# Fitting an antibody to a clostridial single-stranded DNA-binding protein

This site mixes exposed hydrophobic side chains with polar and charged ones, spread over helices, loops and strands. A binder has to cover the greasy patches while providing partners for the polar groups it buries. Here the binder is an antibody Fv, and the target is a single-stranded DNA-binding protein from Clostridia. All structures and binding outcomes below are computed, not measured.

Target sequence: MNKIVLLGRLIRDPELRSLEDSNKVFTKFIIAVDRNFKSQDGTRKADLIPVTIWGRKAEVVCQYMRKGSFISLSGRLRTGSYEDKDGSKKYIAEVVAEDFKFVGNRRNERDESSYEEDLNKEDLNKTASN

Starting antibody: VH: QVQLVQSGAEVKKPGESVKVSCKASGYTSRSPFIHWVRQAPGQGLEWMGWISPKSGITQYNEKFKGRVTITADKSTSTAYMELSSLRSEDTAVYYCARLVNGLLYWGQGTTVTVSS VL: DIQMTQSPSSLSASVGDRVTITCKASQNVYGLVAWYQQKPGKAPKLLISSNGRRVSGVPSRFSGSGSGTDFTLTISSLQPEDFATYFCQQATFIPWTFGQGTKVEIK

Predicted structure:
């Protein structure tokens, strides 16, 4: 059984990408998952976990998620290796997400809230918008 | 301030092409997607296609069989939809729309009339 | 493609009535359904955006609810200006798809 479940926040905006010569789309991003304990210095640190999503669900994530968005996802751990330009073998591990749910606020907290608040303040200060 | 402003109404003859522009204001380069939707008289809304301006990825409704081309110019924050080989059934109001953080924003619409 | 099926296709109601329109998606759309009002000869007006929020300036008598595949637009007390056609839209997946509409008429 290969199953990973994560609950965390995106550290940057997801970008939709495609493979060469194909209509296959995907997105890659890092999810920050807070550790449930404090370090010796009294701070709560996060695990930074690379995630890949394929296909139509990548389109959904890229449309609705932004830096700081909270997401619950499940998938499998994918491992691999490659040789870098020095000939060293480098190992990778990433989560390939199979499903997800939006968690908490349905919009990007910082950008969406700030944008919406600015519009609402402008409407309140301008009683005639026409 | 988010506004989608489209080019003005067009009258065309069958067989011609039309290119409608959609300029966004107040947006940054954050992954906005631009969709094109039309509504013929007495009909429902019909999705035509979309573009991701950052990546250039496009997808079109197969109903149009390659007659639609969507492009974007990041330097002017403007997207374009071109529909070729116009037919009388292409008479409609054409809209651009964006989905930003779960909020839908629509252009004012561009009326395209195809008549002989 | 995701089909959005509305019911009823039309209904008759009186001013003050509670009106309920349903929309069923052919698959899970993550709760992200928008609702529009359209009057003859006019452009569609967005009432409820895909994130479930009522658009600024839309009266509080309009509300959307639902999850998974089943969604509802409710008008809590119908007003004379509310006689129109209403339709839903999923904006979760590409292509975007729209319901066929529900005409709300005076009884």
């Amino acid at each position: 059984m290969n199953k990973i479940v994560l609950l965390g926040r995106l550290i940057r905006d997801p970008e939709l990408r495609s493979l060469e010569d194909s209509n296959k789309v995907f997105t890659k991003f890092i999810i920050a998952v807070d550790r449930n304990f404090k370090s010796q210095d009294g701070t709560r640190k996060a695990d930074l976990i690379p995630v890949t999503i394929w296909g139509r669900k990548a389109e959904v994530v890229c449309q609705y998620m932004r830096k700081g968005s909270f997401i619950s996802l499940s998938g499998r751990l994918r491992t691999g290796s490659y040789e870098d330009k020095d000939g060293s073998k480098k190992y990778i591990a990433e989560v390939v997400a199979e499903d997800f749910k939006f968690v908490g606020n349905r919009r990007n907290e910082r950008d969406e809230s700030s944008y919406e608040e600015d519009l609402n303040k402008e409407d309140l200060n301008k009683t005639a918008s026409n | 301030q988010v506004q989608l402003v489209q080019s003005g109404a067009e009258v065309k003859k069958p067989g011609e092409s039309v290119k409608v522009s959609c300029k966004a204001s107040g947006y940054t380069s954050r992954s906005p997607f631009i969709h094109w939707v039309r509504q013929a008289p007495g009909q429902g809304l019909e999705w035509m296609g979309w573009i991701s301006p950052k990546s250039g990825i496009t997808q079109y409704n197969e109903k149009f069989k390659g007659r639609v081309t969507i492009t974007a110019d990041k330097s002017t924050s403007t997207a374009y939809m071109e529909l070729s080989s116009l037919r009388s059934e292409d008479t409609a109001v054409y809209y651009c729309a964006r989905l930003v953080n779960g909020l839908l924003y629509w252009g004012q619409g561009t009326t395209v009339t195809v008549s002989s | 493609d995701i089909q959005m099926t509305q019911s009823p296709s039309s209904l008759s109601a009186s001013v003050g009535d509670r009106v309920t329109i349903t929309c069923k998606a052919s698959q899970n759309v993550y709760g992200l359904v928008a609702w529009y009002q359209q009057k003859p000869g006019k452009a569609p007006k967005l009432l409820i955006s895909s994130n479930g929020r009522r658009v600024s300036g839309v009266p509080s008598r309009f509300s959307g609810s639902g999850s998974g595949t089943d969604f509802t637009l409710t008008i809590s007390s119908l007003q004379p200006e509310d006689f129109a056609t209403y339709f839903c839209q999923q904006a979760t997946f590409i292509p975007w798809t729209f319901g066929q509409g529900t005409k709300v008429e005076i009884k």

Numbering is sequential along each chain, and antibody residues are marked heavy or light. Each candidate is made from, and compared with, the incumbent, the best design so far.

## The heavy and light loops across the site

Is the effect of heavy P32→Y / heavy S55→T / light F93→Y on affinity positive, negative, or null?

Prediction: Positive, and this becomes the incumbent. Light F93 in CDR-L3 lies against target R56 and V60, whereas the tyrosine finds no lasting partner. Neither heavy substitution adds a contact. The antibody shifts, giving up several light-chain contacts with target Y64. In exchange, heavy W50 meets target E59, and heavy N101 and G102 form backbone hydrogen bonds with target Q63. The new seating may explain the gain, but no single substitution can be credited.

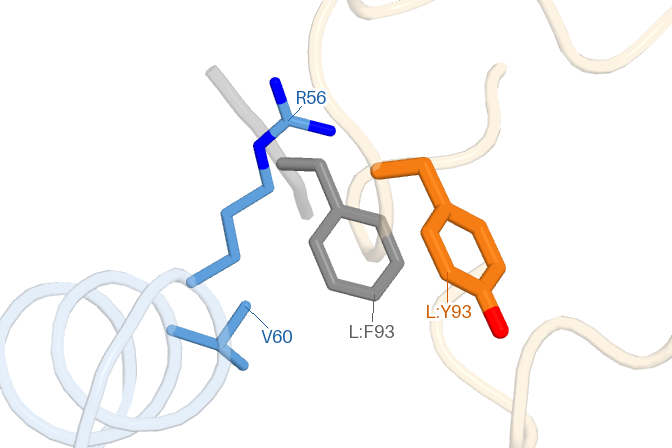
Light F93→Y near target R56 and V60, with the old side chain gray, the new one orange and target residues blue. These views use one predicted model apiece and draw its polar contacts as dashes; the text counts only contacts that most of the models share.

What would you expect heavy S29→F / heavy V100→N / heavy N101→P to do to binding strength, if anything?

Prediction: Probably weaken it greatly, so the incumbent stays. No reliable binding arrangement emerges. Heavy S29 and V100 only graze the target, but heavy N101 in CDR-H3 hydrogen-bonds to the backbone of target Q63 and M65 and rests against R66. That makes the proline the leading suspect.

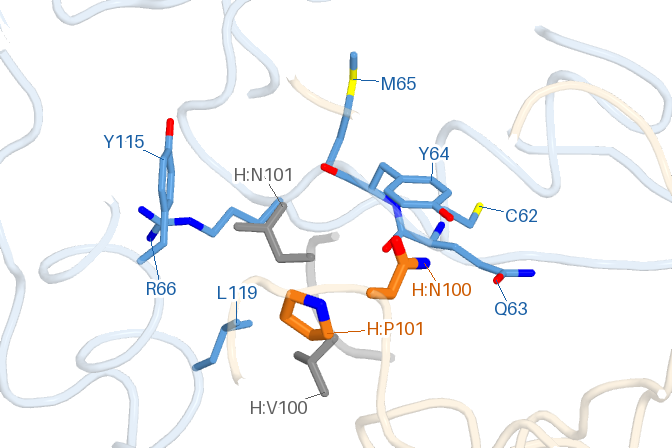
Heavy V100→N / heavy N101→P, overlaid on the incumbent's pose near target Q63, M65 and R66.

How does heavy L103→P / light S49→G / light I94→L change affinity?

Prediction: Probably lowers it sharply; the incumbent remains. The antibody has no dependable placement. In the incumbent, light I94 leans on target R56, heavy L103 brushes target E112 and E116, and framework light S49 has no regular partner. Proline restricts a backbone and glycine loosens it, so altered loop shape is a plausible cause.

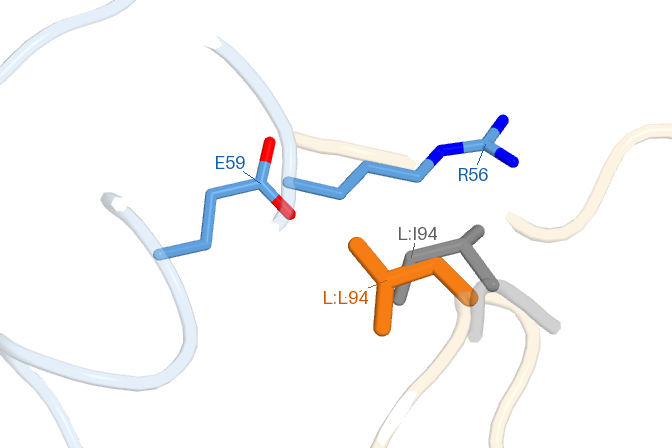
Light I94→L, overlaid on the incumbent's pose beside target R56 and E59.

Does heavy Y27→L favour binding or disfavour it?

Prediction: Favours it, and the leucine is carried forward. This CDR-H1 position trades a glancing contact with target N120 for one with target L124. Leucine is a reasonable neighbour for leucine, but so faint a touch does not explain the gain.

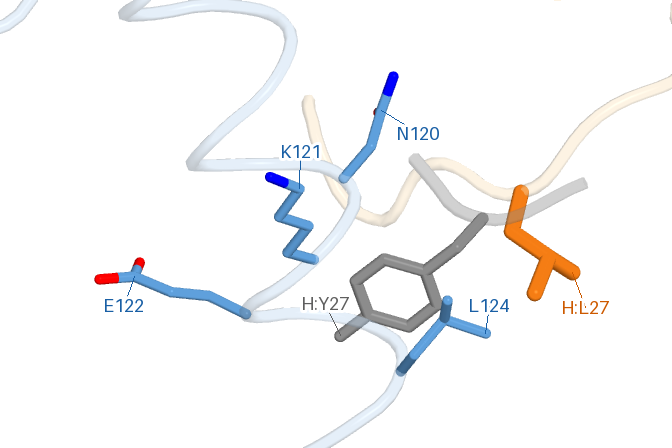
Heavy Y27→L near target N120 and L124.

Does heavy S29→F / light L32→I / light R53→Y improve complementarity with the target?

Prediction: No, binding worsens greatly, and the candidate is dropped. Its position on the target is uncertain. In the incumbent, heavy S29 makes a backbone hydrogen bond with target D123, light L32 sits against target F102, and light R53 forms a salt bridge with target E112. Tyrosine cannot replace that charge. However, heavy S29→F has now appeared in two unsuccessful combinations, so the cause remains open.

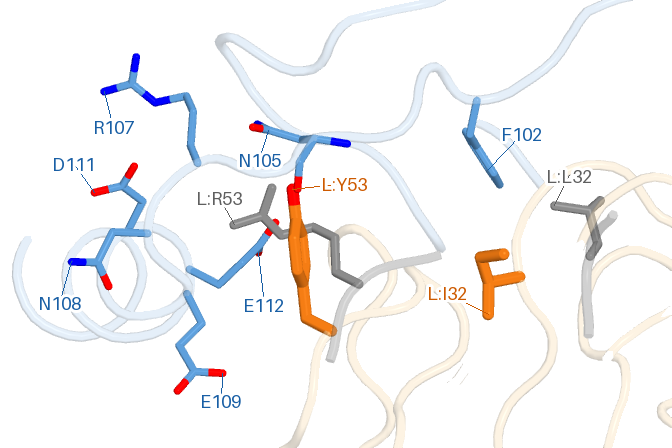
Light L32→I / light R53→Y, overlaid on the incumbent's pose near target F102, N105 and E112.

## The heavy chain around target Q63

Consider heavy N101→P alone. Does it raise, lower, or preserve binding?

Prediction: Lowers it drastically; the incumbent holds. Asparagine touches target R66 and bonds backbone to backbone with target Q63, while proline yields no convincing complex. Proline lacks a backbone NH and constrains the loop, either of which could disrupt that pairing. This substitution could by itself account for the earlier loss in combination.

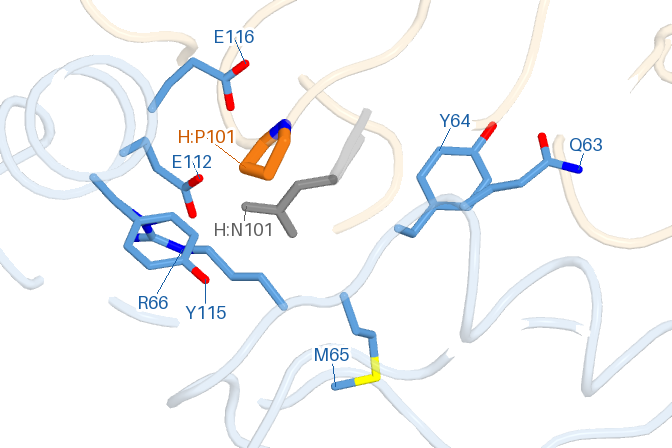
Heavy N101→P, overlaid on the incumbent's pose near target Q63, M65 and R66.

Is the effect of heavy L99→F on affinity positive, negative, or null?

Prediction: Strongly negative, so leucine stays. It nestles in CDR-H3 against target Q63 and Y64, whereas phenylalanine gives no trustworthy fit. Both are hydrophobic, which suggests that the larger, flat ring is the wrong shape for this space.

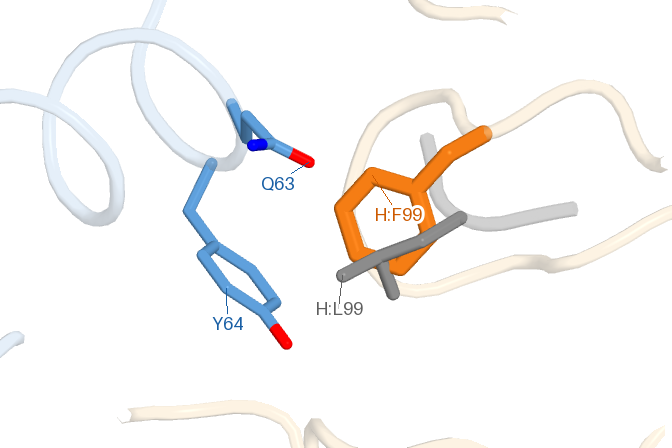
Heavy L99→F beside target Q63 and Y64.

What would you expect heavy F33→N to do to the strength of binding?

Prediction: Probably weaken it severely, and it is not kept. The CDR-H1 phenylalanine spans target L16, C62 and Q63, linking a loop to the neighbouring helix. With asparagine, no well-defined complex is found. A small polar amide presumably cannot cover this partly hydrophobic patch.

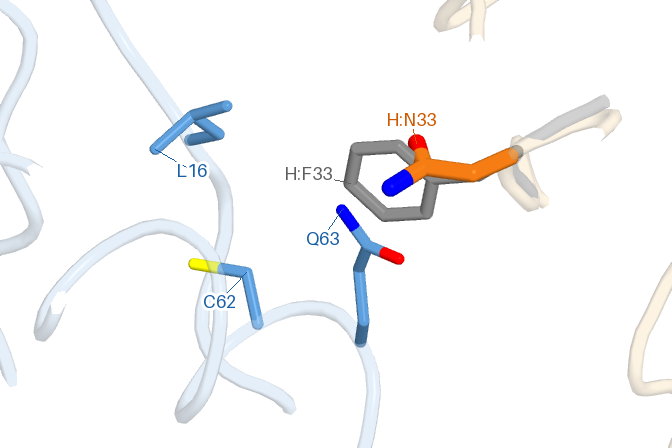
Heavy F33→N, overlaid on the incumbent's pose beside target L16, C62 and Q63.

How does heavy F33→W change affinity?

Prediction: Probably lowers it greatly; phenylalanine stays. Tryptophan reaches the same target residues, L16, C62 and Q63, so the contacts do not explain the loss. Taken with the asparagine result, it suggests a space closely matched to phenylalanine.

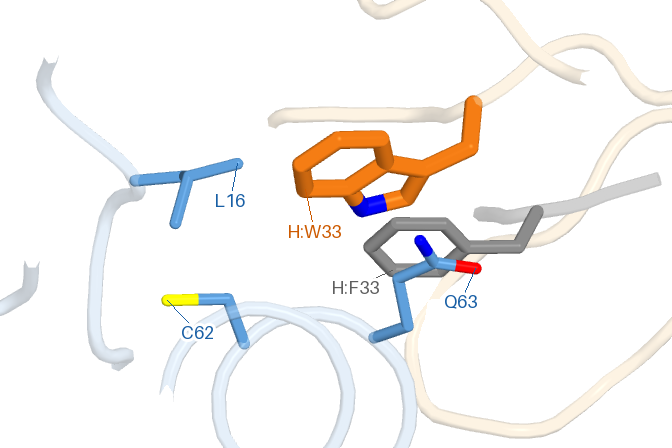
Heavy F33→W beside target L16, C62 and Q63.

## The flanking loops and CDR-H3

Does heavy T55→K favour binding or disfavour it?

Prediction: Disfavours it, and threonine is retained. The CDR-H2 threonine only skims target L16, while lysine gains a salt bridge with target E15. Heavy K54 pairs with that glutamate from the outset, so a second positive charge may add little to offset the cost of shedding its water.

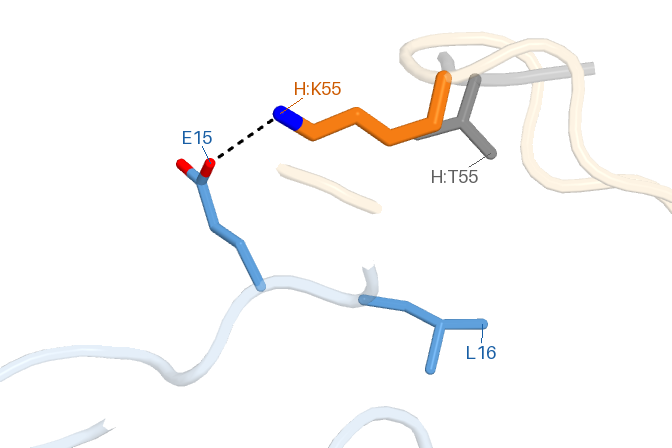
Heavy T55→K near target E15 and L16.

Does heavy V100→Q improve complementarity at the interface?

Prediction: Yes, binding improves, giving a new incumbent. Valine and glutamine both make only marginal contact with target Q63. The antibody settles differently, but no specific new interaction accounts for the benefit.

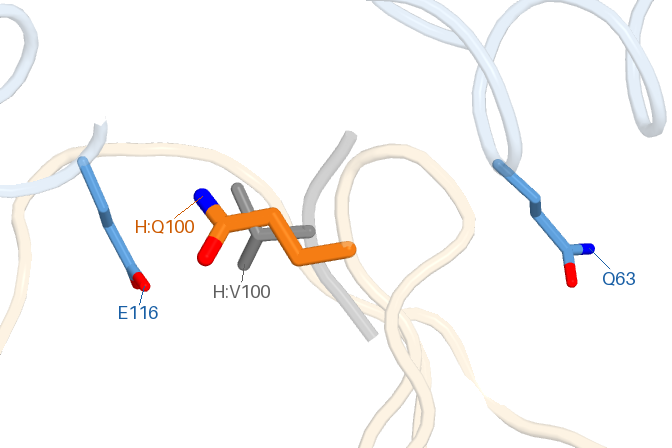
Heavy V100→Q near target Q63 and E116.

Consider heavy T28→N / heavy N101→F / light G52→N. Does it raise, lower, or preserve binding?

Prediction: Raises it, and all three are carried forward. Heavy F101 keeps the backbone bond to target Q63 and the contact with R66, while reaching target D13 and L119 as well. An aromatic ring suits arginine and leucine neighbours, and the asparagine side chain appears dispensable here.

The other two positions previously had no stable partners. Heavy N28 now makes a backbone hydrogen bond with target D123, and light N52 meets target N105. As the antibody shifts, light L32 gains target V60 and Y64, while light S50 leaves Y64. The credit cannot be divided among the substitutions.

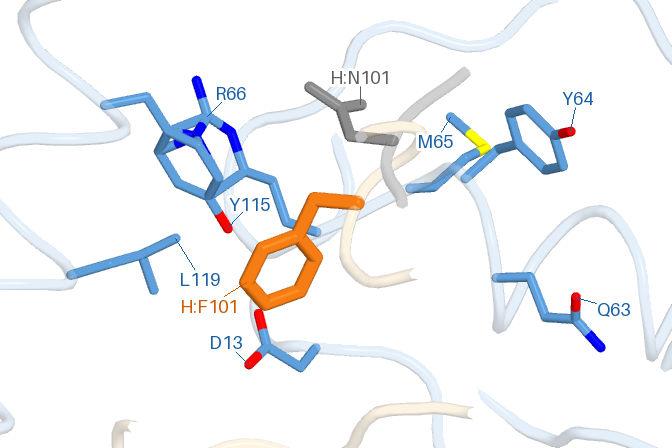
Heavy N101→F among target D13, Q63, R66 and L119.

Is the effect of heavy N28→Y / heavy F33→Y / light A91→M on affinity positive, negative, or null?

Prediction: Strongly negative; the incumbent stands. Heavy Y28 keeps the hydrogen bond to target D123 but loses the packing. Heavy Y33 loses target L16, and light M91 stays on target Y64 without alanine's backbone bond to target R56. Heavy R30 and S31 also release target D13 and E15, although light Y30 gains a hydrogen bond to target D99. Every substitution adds bulk, so crowding is plausible.

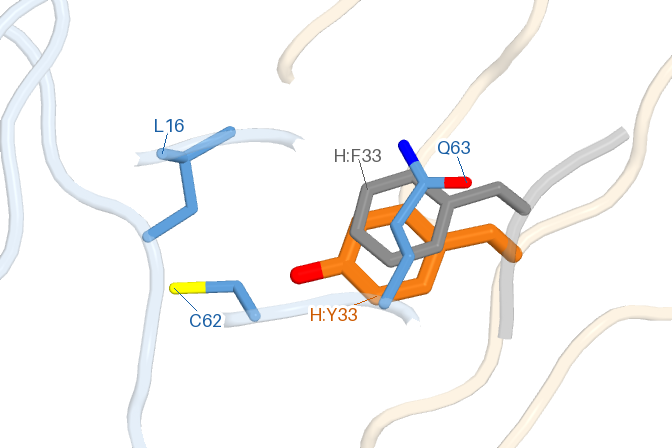
Heavy F33→Y near target L16, C62 and Q63.

What would you expect heavy N28→R / heavy S29→G / light N52→Q to do to binding, if anything?

Prediction: Probably little or nothing, so the incumbent is kept. Heavy position 28 moves its backbone bond and packing from target D123 to E122. Heavy G29 loses a faint touch on target K126, and light Q52 loses target N105. Heavy L27 and Q100 pick up target D118 and Y115 respectively, while heavy F101 loses target L119. These exchanges may roughly cancel.

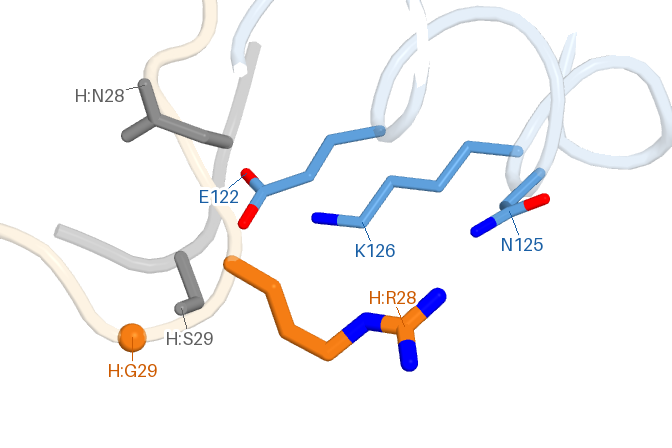
Heavy N28→R / heavy S29→G near target E122, N125 and K126, with the incumbent overlaid on the new pose.

How does heavy I57→N change affinity?

Prediction: Probably lowers it steeply, and isoleucine stays. From CDR-H2, it covers target L16, R17, S18 and V25. Asparagine offers only a hydrogen bond to target S18, and light L32 also loses target V60. The polar bond seems a poor exchange for broad hydrophobic packing.

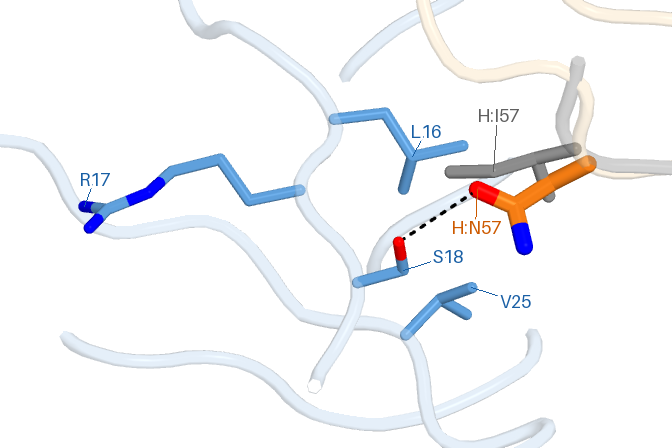
Heavy I57→N beside target L16, R17, S18 and V25.

## The whole interface

The best design carries heavy Y27→L / T28→N / P32→Y / S55→T / V100→Q / N101→F and light G52→N / F93→Y. It is predicted to bind far better than the starting antibody, with a confidently modelled interface.

Final antibody: VH: QVQLVQSGAEVKKPGESVKVSCKASGLNSRSYFIHWVRQAPGQGLEWMGWISPKTGITQYNEKFKGRVTITADKSTSTAYMELSSLRSEDTAVYYCARLQFGLLYWGQGTTVTVSS VL: DIQMTQSPSSLSASVGDRVTITCKASQNVYGLVAWYQQKPGKAPKLLISSNNRRVSGVPSRFSGSGSGTDFTLTISSLQPEDFATYFCQQATYIPWTFGQGTKVEIK

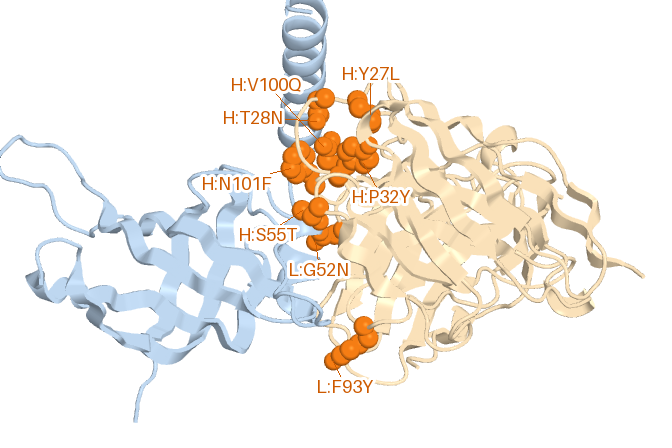
The final complex, with the target pale blue, the antibody pale orange and side chains that differ from the start shown as orange spheres.

The predictions favour closely fitted hydrophobic side chains at the centre: heavy F33 across target L16, C62 and Q63, heavy I57 over target L16 and V25, and heavy L99 against target Q63 and Y64. They also favour a CDR-H3 backbone that pairs with target Q63, and support leucine at heavy 27 and glutamine at heavy 100 for less evident reasons.

Other features are supported only in combination or by the final model. Heavy F101 lies against target R66, and light L32 covers target V60, Y64 and F102. Heavy R30, heavy K54 and light R54 supply positive charge to target D13, E15 and E109, respectively.

The predictions argue against proline at heavy 101, larger rings at heavy 33 or 99, asparagine at heavy 33 or 57, and lysine at heavy 55. At this site, they favour preserving the central packing over adding a hydrogen bond or salt bridge for its own sake.